The target is a DUF4145 domain-containing protein from the Telluria group, possibly a single domain of it.

Target sequence: MGGMRPDLLPDQQWKLMLGSFIHEFSRLEAHVFILCARSIGTDDTRKLTFGKRLDRIKASLKQQSPANSEGMLGLLREARGLAEFRNGLLHNTAFHGMGGSAPQMEEMEARLQQLELLLDALALA

Starting minibinder sequence: MDFFRELREAVERRLRRLRRQADSVGDEAERERLARIARFAERVLRHAPDDSPAFQIIRDAFERVFAELE

This is the structural model for those sequences.
């Protein structure tokens, strides 16, 4: 499980967590692609952004399994929140400079843990 | 409020039941699958916020597992 390496300097620890997050997020993107493609096919899925893929999966769940979809809908909400977090990391000026406005190490660790739990929950669903 | 408490407690109860019944499962691959589910449930109980959707996912997975064991 990806986590802190106490033997690293704080800046190196943050970069390791960032790299782990970006890597694990790409796995989430792959899983979301597969789920969306099950609903609308691969060719149509390729035309959509990640957020639109989430919207299509959500619509499909509400139509096909309304009684048992609350858990999965919650996972999709978490996926959207993690995408927003990633976008903030990639576009934040302080991120480019690694200044004091970057997320604290605790927040990076929490978001990585949330992402890892999300991936496992999606695999189990 | 009481919904999430009840859901966590249901997951805890089902995890204990799974651990008891896994000892009697003869097939090694099935034991490994059950162990994987148990480890995930433990991580969710330990690390997830109380309102995490993972609890509902785990509950549904337990329902499938126990239906198969009957």
């Amino acid at each position: 499980m990806g986590g802190m390496r106490p033997d690293l300097l704080p800046d190196q620890q943050w970069k390791l967590m960032l790299g782990s997050f970006i890597h694990e997020f790409s796995r989430l993107e792959a899983h979301v692609f597969i789920l969306c493609a099950r609903s609308i096919g691969t060719d149509d899925t390729r035309k959509l952004t990640f957020g639109k893929r989430l919207d299509r999966i959500k619509a499909s769940l509400k139509q096909q399994s309304p009684a048992n979809s609350e858990g999965m809908l919650g996972l999709l909400r978490e996926a959207r929140g993690l995408a927003e977090f990633r976008n903030g990391l990639l576009h934040n000026t302080a991120f480019h400079g690694m200044g004091g406005s970057a997320p604290q190490m605790e927040e990076m660790e929490a978001r990585l843990q949330q992402l890892e739990l999300l991936l496992d929950a999606l695999a189990l669903a | 409020m009481d919904f999430f408490r009840e859901l966590r407690e249901a997951v805890e109860r089902r995890l204990r039941r799974l651990r008891r019944q896994a000892d009697s499962v003869g097939d090694e691959a099935e034991r490994e699958r059950l162990a994987r589910i148990a480890r995930f449930a433990e991580r969710v109980l330990r690390h997830a916020p109380d309102d995490s959707p993972a609890f509902q996912i785990i509950r549904d997975a337990f329902e499938r597992v126990f239906a198969e064991l009957e």

Every structure and binding effect described here is computed rather than measured.

## Variant 1

What follows from editing the binder's arginine 43 to glutamate, alanine 54 to leucine, isoleucine 57 to methionine and aspartate 60 to isoleucine?

Result: Predicted affinity decreases sharply, so the starting design remains the parent, the best design so far. No reliable complex emerges. In the parent, Arg43 on helix 2 forms a salt bridge with target Asp120, which glutamate would probably repel. On helix 3, Ile57 nestles among target Gly71, Leu75, Ala121, Leu124 and Ala125, while Ala54 and Asp60 only graze the target. No single edit can be blamed.

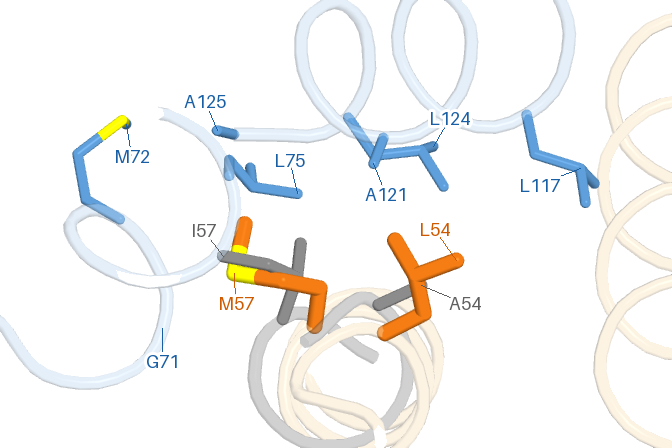
Isoleucine 57 to methionine and alanine 54 to leucine near target Leu75, Ala121 and Leu124, with old side chains gray, new ones orange and target residues blue. Only one of the repeated predictions is pictured each time, with dashes for its possible hydrogen bonds; the discussion ignores those that don't recur across predictions.

## Variant 2

How does alanine 54 to leucine fare alone?

Result: It scores below the parent and is dropped. Alanine brushes target Leu75 and Ala121. Leucine reaches target Leu117, but binder Ile57 loses target Leu124 and Ala125, and binder Ala61 also loses Leu124. The extra bulk probably levers helix 3 away from these hydrophobic partners.

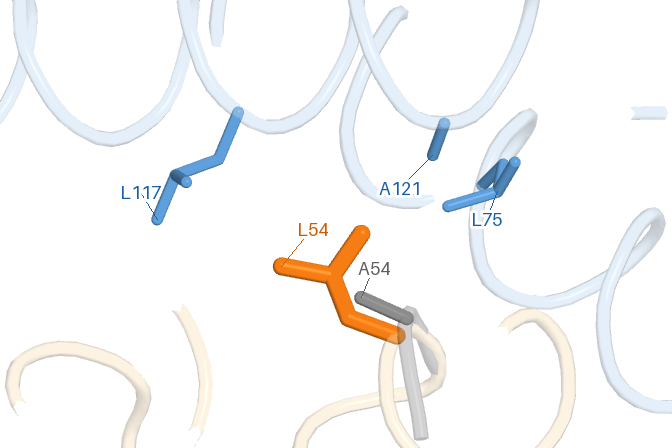
Alanine 54 to leucine, with target Leu75, Leu117 and Ala121.

## Variant 3

What about arginine 43 to phenylalanine, histidine 47 to isoleucine, alanine 61 to methionine and arginine 64 to lysine?

Result: The calculation strongly disfavors the set, and the parent stays. The binder cannot be placed with confidence. Phenylalanine cannot keep the salt bridge, and other contacts are at stake: binder His47 rests against target Gln113, Ala61 meets target Leu124, and Arg64 hydrogen-bonds to that leucine's backbone.

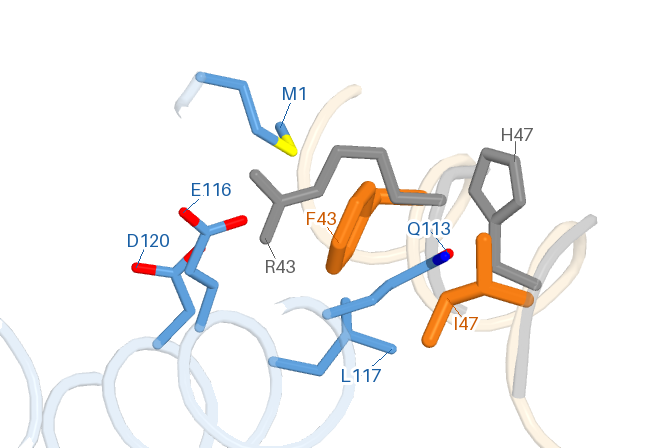
Arginine 43 to phenylalanine and histidine 47 to isoleucine, overlaid on the parent's pose near target Gln113, Leu117 and Asp120.

## Variant 4

What is the effect of arginine 43 to glycine, proline 53 to lysine, alanine 54 to tyrosine and aspartate 60 to asparagine?

Result: The variant is predicted to bind far more weakly and is discarded. Its placement is uncertain. The parent's Pro53, early in helix 3, sits against target Gly71, Gly74, Leu75 and Glu78. Glycines leave a shallow surface that plausibly suits a compact ring, though the lost salt bridge or bulky tyrosine could equally be responsible.

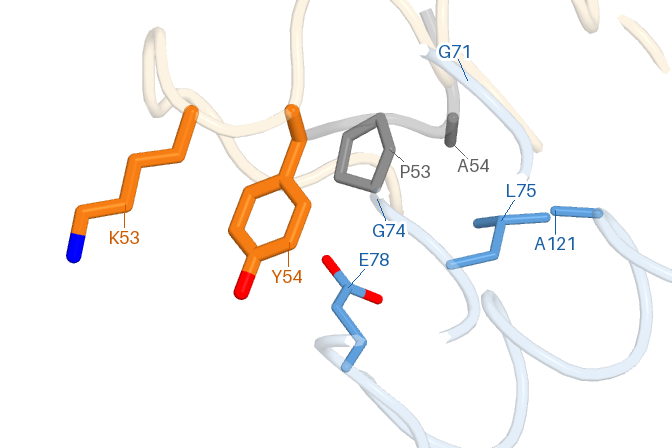
Proline 53 to lysine and alanine 54 to tyrosine, overlaid on the parent's pose near target Gly74, Leu75 and Glu78.

## Variant 5

How does the binder respond to phenylalanine 40 to leucine, arginine 43 to tyrosine, serine 52 to valine and isoleucine 57 to valine?

Result: It scores far below the parent, which is retained. No dependable binding arrangement appears. The parent's Phe40, on helix 2, covers target Leu117, Asp120, Ala121 and Leu124, while its loop residue Ser52 skims target Glu78. Shrinking residues 40 and 57 while removing the salt bridge may cost too much support at once.

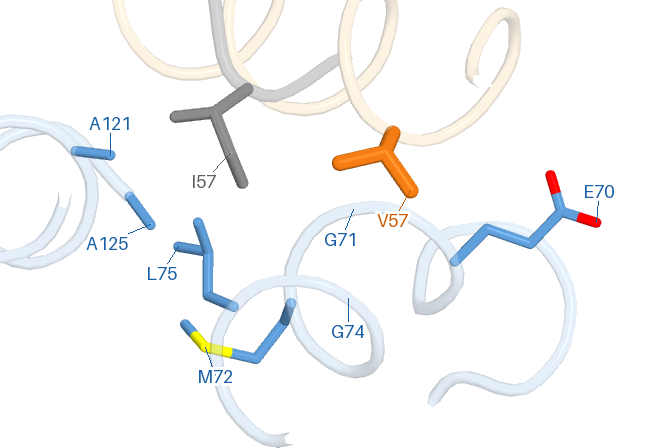
Isoleucine 57 to valine, overlaid on the parent's pose near target Gly71, Leu75 and Ala121.

## Variant 6

What does glutamine 56 to leucine do on helix 3?

Result: Predicted affinity increases, and this becomes the parent. Glutamine lies against target Glu70 and Gly71 and hydrogen-bonds to the Gly71 backbone. Leucine keeps both neighbors without that bond. Nonpolar coverage of the glycine and the glutamate's carbon chain seems worth more than a hydrogen bond that water could supply.

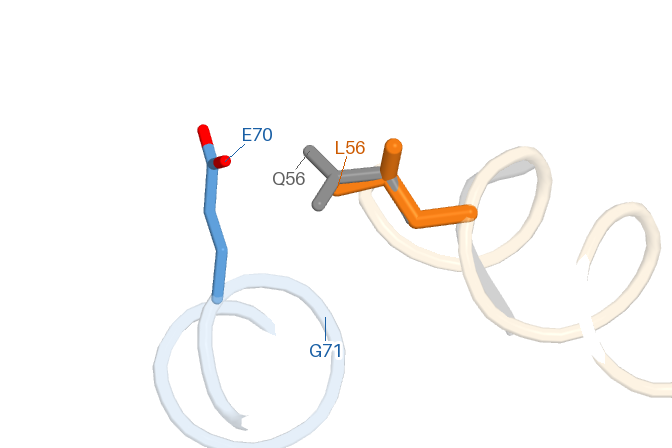
Glutamine 56 to leucine, with target Glu70 and Gly71.

## Variant 7

What happens with leucine 56 to serine?

Result: This edit is strongly disfavored by the calculation, so leucine stays. Serine loses target Glu70 and hardly reaches Gly71. Being short and polar, it probably leaves this patch uncovered.

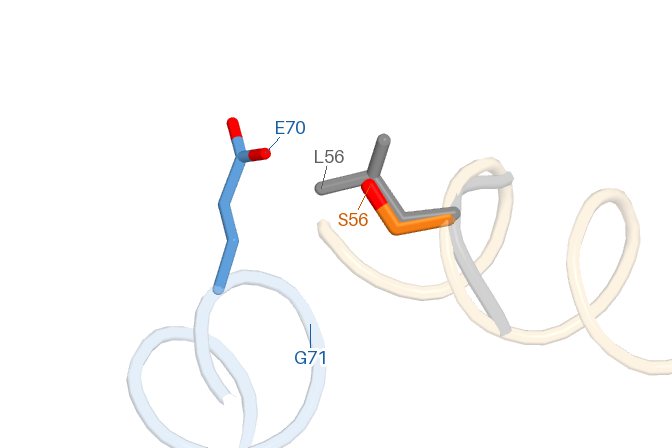
Leucine 56 to serine, with target Glu70 and Gly71.

## Variant 8

How does alanine 54 to glutamate compare with the parent?

Result: It is predicted to bind much more weakly and is not kept. The binder shifts, Glu54 finds no lasting partner, and binder Pro53 loses target Gly71. A larger, charged side chain likely fits poorly beside target Leu75 and Ala121.

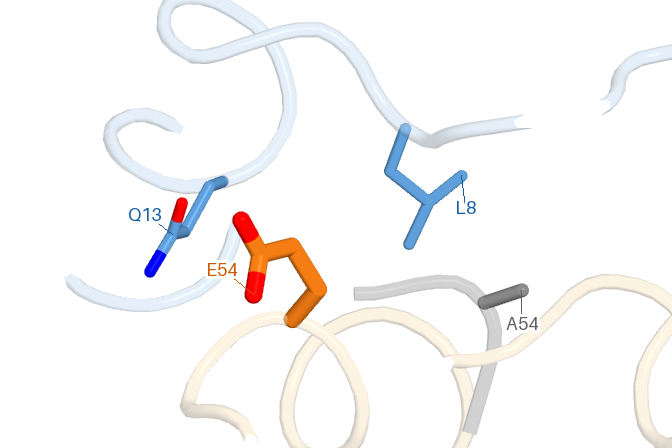
Alanine 54 to glutamate, with the old binder overlaid on the new pose near target Leu8 and Gln13.

## Variant 9

What comes of arginine 43 to methionine, alanine 54 to lysine, leucine 56 to valine and isoleucine 57 to valine?

Result: Predicted affinity decreases steeply, leaving the parent unchanged. Binder Lys54 gains a salt bridge with target Glu78 and contacts target Leu117 and Leu118, and Val56 keeps leucine's neighbors. However, Met43 gives up the bridge to target Asp120, Val57 loses target Ala121, and Pro53 loses target Gly71 and Leu75. The new contacts apparently cannot repay these losses.

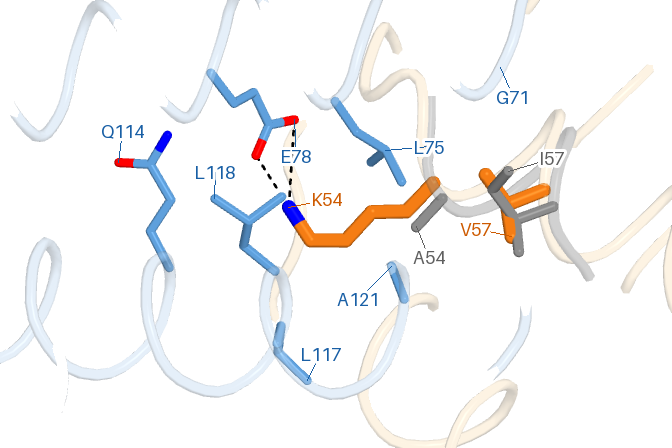
Isoleucine 57 to valine and alanine 54 to lysine, with target Leu75, Glu78, Leu117 and Ala121.

## Variant 10

Where does leucine 56 to alanine leave the design?

Result: It scores below the parent, which keeps its leucine. Alanine still meets target Glu70 but loses Gly71, and a new salt bridge from binder Arg59 to Glu70 does not compensate. With the glutamine and serine results, this suggests that both reach and nonpolar character matter here.

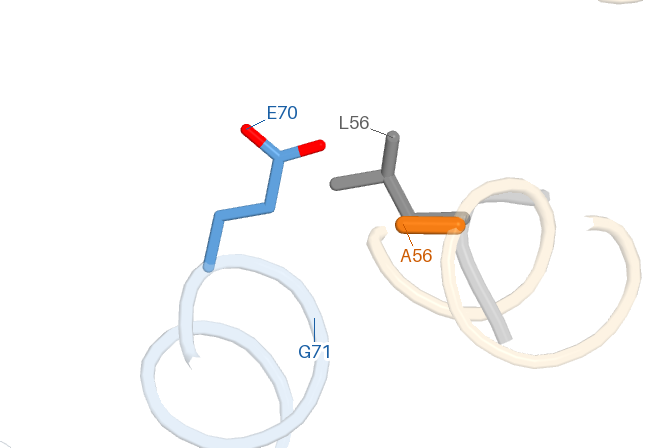
Leucine 56 to alanine, with target Glu70 and Gly71.

## Variant 11

What results from phenylalanine 40 to valine together with isoleucine 58 to leucine?

Result: The pair is favored by the calculation, and both edits carry forward. Val40 retains target Asp120 and Leu124 but gives up Leu117 and Ala121, and binder Ile37 loosens from Leu124. On helix 3, Leu58 lightly touches target Leu124, where isoleucine had no persistent contact. The contacts do not explain the gain, and neither edit is tested alone.

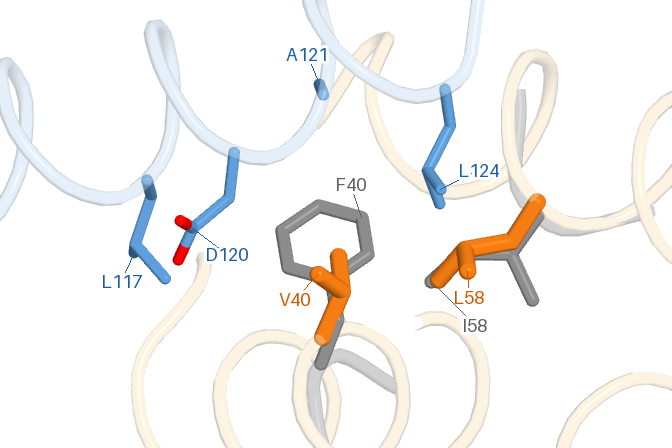
Phenylalanine 40 to valine and isoleucine 58 to leucine, with target Leu117, Asp120, Ala121 and Leu124.

## Variant 12

What does valine 40 to alanine do?

Result: The variant is predicted to bind more weakly, so valine stays. Alanine keeps target Asp120 but loses Leu124. Although binder Ile37 regains target Leu124 and binder His47 reaches target Leu117, position 40 seems to need enough bulk to meet Leu124 itself.

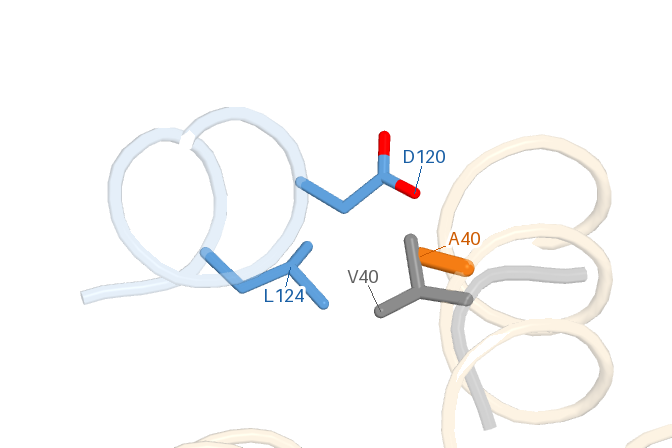
Valine 40 to alanine, with target Asp120 and Leu124.

## Variant 13

How do serine 24 to arginine and alanine 35 to glutamate fare?

Result: Predicted affinity is essentially unchanged, and neither is adopted. These positions, on helices 1 and 2, make no sustained target contact before or after, which probably explains why they tolerate charge.

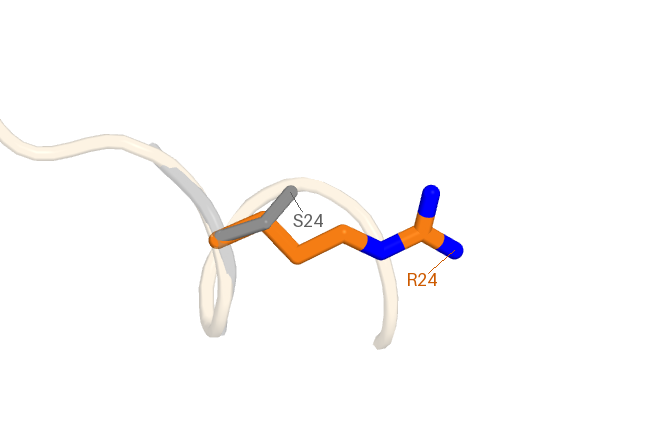
Serine 24 to arginine, with no target residue close enough to draw.

## Variant 14

What is the effect of leucine 34 to alanine on helix 2?

Result: It scores about level with the parent, which stands. Neither side chain engages the target. Binder Arg36 newly leans on target Leu124, without evident benefit.

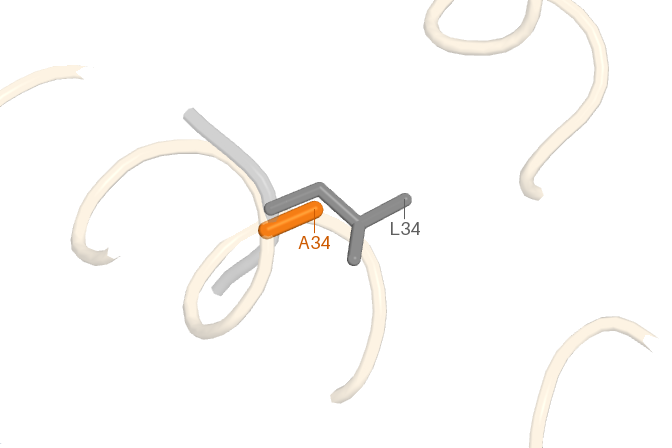
Leucine 34 to alanine, with no target residue in range.

## Variant 15

What about isoleucine 37 to valine, valine 44 to alanine, proline 53 to leucine and leucine 58 to tyrosine?

Result: The calculation heavily disfavors the combination, and it is dropped. No trustworthy complex forms. In the parent, Ile37 and Leu58 graze target Leu124, and Val44 grazes target Leu117. Replacing Pro53 may spoil a close fit, while the other edits could disturb the binder's own core.

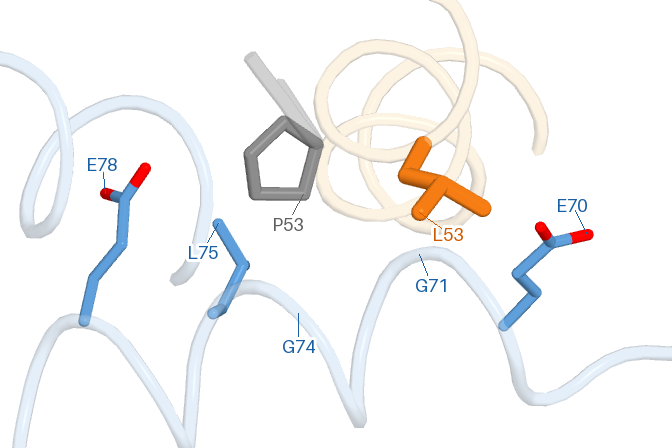
Proline 53 to leucine, overlaid on the parent's pose near target Gly71, Gly74, Leu75 and Glu78.

## Variant 16

What follows from methionine 1 to proline with alanine 35 to glutamate?

Result: The variant is predicted to bind about as tightly as the parent and is not kept. Both the chain's first residue and position 35 remain clear of the interface.

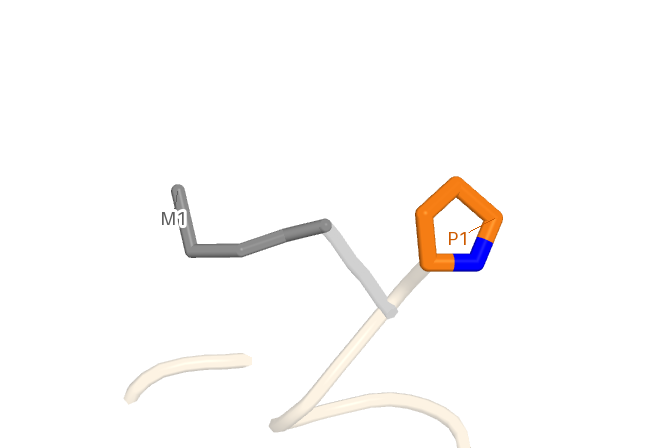
Methionine 1 to proline, with the old binder overlaid on the new pose and no target residue nearby.

## Variant 17

How does the binder respond to methionine 1 to proline, phenylalanine 3 to proline, glutamine 21 to leucine and glutamate 30 to aspartate?

Result: It is predicted to bind more tightly and becomes the parent. Positions 3 and 21 lie on helix 1 and position 30 on helix 2. None of the edited residues holds a target contact before or after, so contacts do not account for the gain. An effect on the binder's fold is possible, but no edit can be singled out.

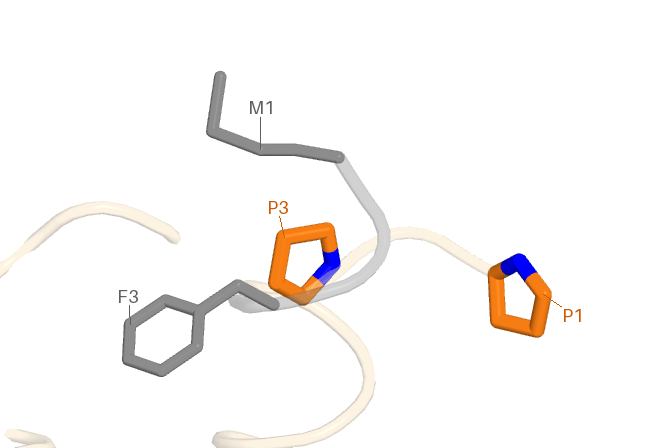
Methionine 1 to proline and phenylalanine 3 to proline, with the old binder overlaid on the new pose and no target residue nearby.

## Variant 18

What comes of valine 40 to leucine, arginine 43 to leucine, alanine 54 to phenylalanine and leucine 58 to phenylalanine?

Result: The variant scores far below the parent and is set aside. Its binding position is unresolved. Leu43 cannot form a salt bridge with target Asp120, and the larger side chains may crowd the surface around target Ala121 and Leu124.

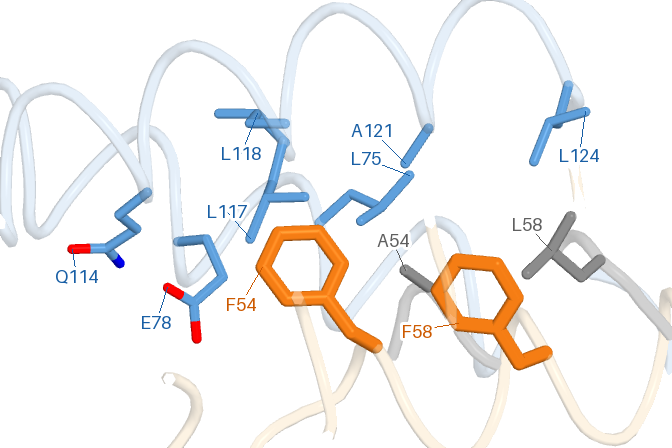
Alanine 54 to phenylalanine and leucine 58 to phenylalanine, with target Leu75, Leu117, Ala121 and Leu124.

## Variant 19

What do histidine 47 to alanine and isoleucine 57 to serine do?

Result: Predicted affinity decreases greatly, and the parent stays. Ala47 still touches target Gln113 but lacks the hydrogen bond that this parent's histidine makes to it. Ser57 only skims the hydrophobic patch that isoleucine fills, and binder Leu58 settling against target Leu124 does not make up the difference. Either edit could contribute.

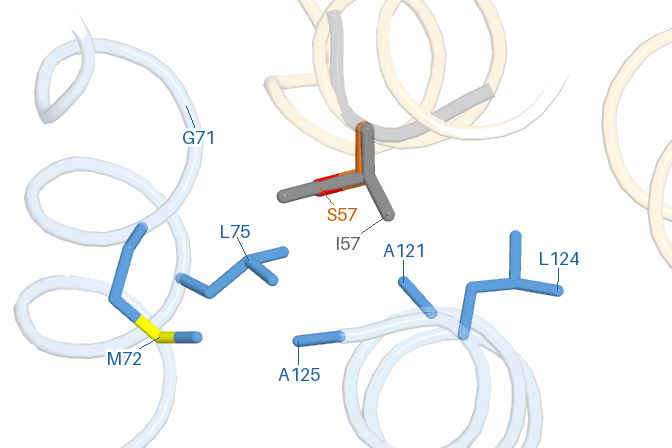
Isoleucine 57 to serine, with target Gly71, Leu75, Ala121 and Leu124.

## What the target wants

Variant 17 is the best design overall, predicted to bind far more tightly than the start, with a confidently modelled interface. It carries the edits of variants 6, 11 and 17.

Final sequence: PDPFRELREAVERRLRRLRRLADSVGDEADRERLARIARVAERVLRHAPDDSPAFLILRDAFERVFAELE

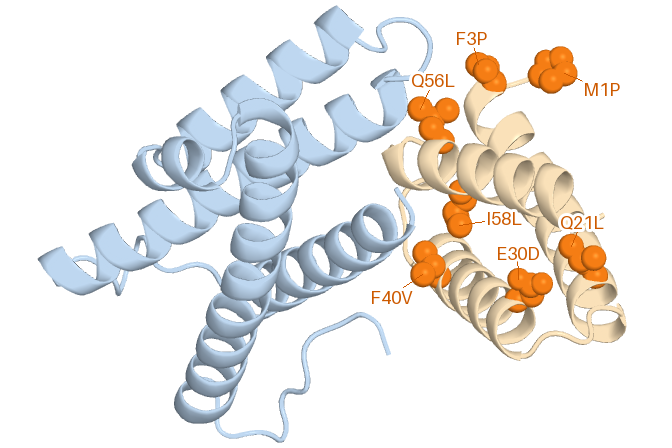
The final complex, with the target pale blue, the binder pale orange and side chains that differ from the start as orange spheres.

The predictions favor a close hydrophobic fit from binder helix 3: compact Pro53 against target Gly71, Gly74 and Leu75, Leu56 over target Glu70 and Gly71, and Ile57 among target Leu75, Ala121 and Leu124. Binder Ile37, Val40 and Ala61 also gather around Leu124, with valine preferred to alanine at 40.

Polar contacts complete the modelled interface: binder Arg43 with target Asp120, His47 with target Gln113, and Arg64 with the target Leu124 backbone. Every variant replacing Arg43, His47, Pro53, Ile57 or Arg64 fares much worse, but always alongside other edits, so their individual importance is inferred.

The clearest lessons come from single edits. The predictions favor keeping binder position 54 small, avoiding bulk or charge there, and giving position 56 a sizeable nonpolar side chain rather than a short or polar one.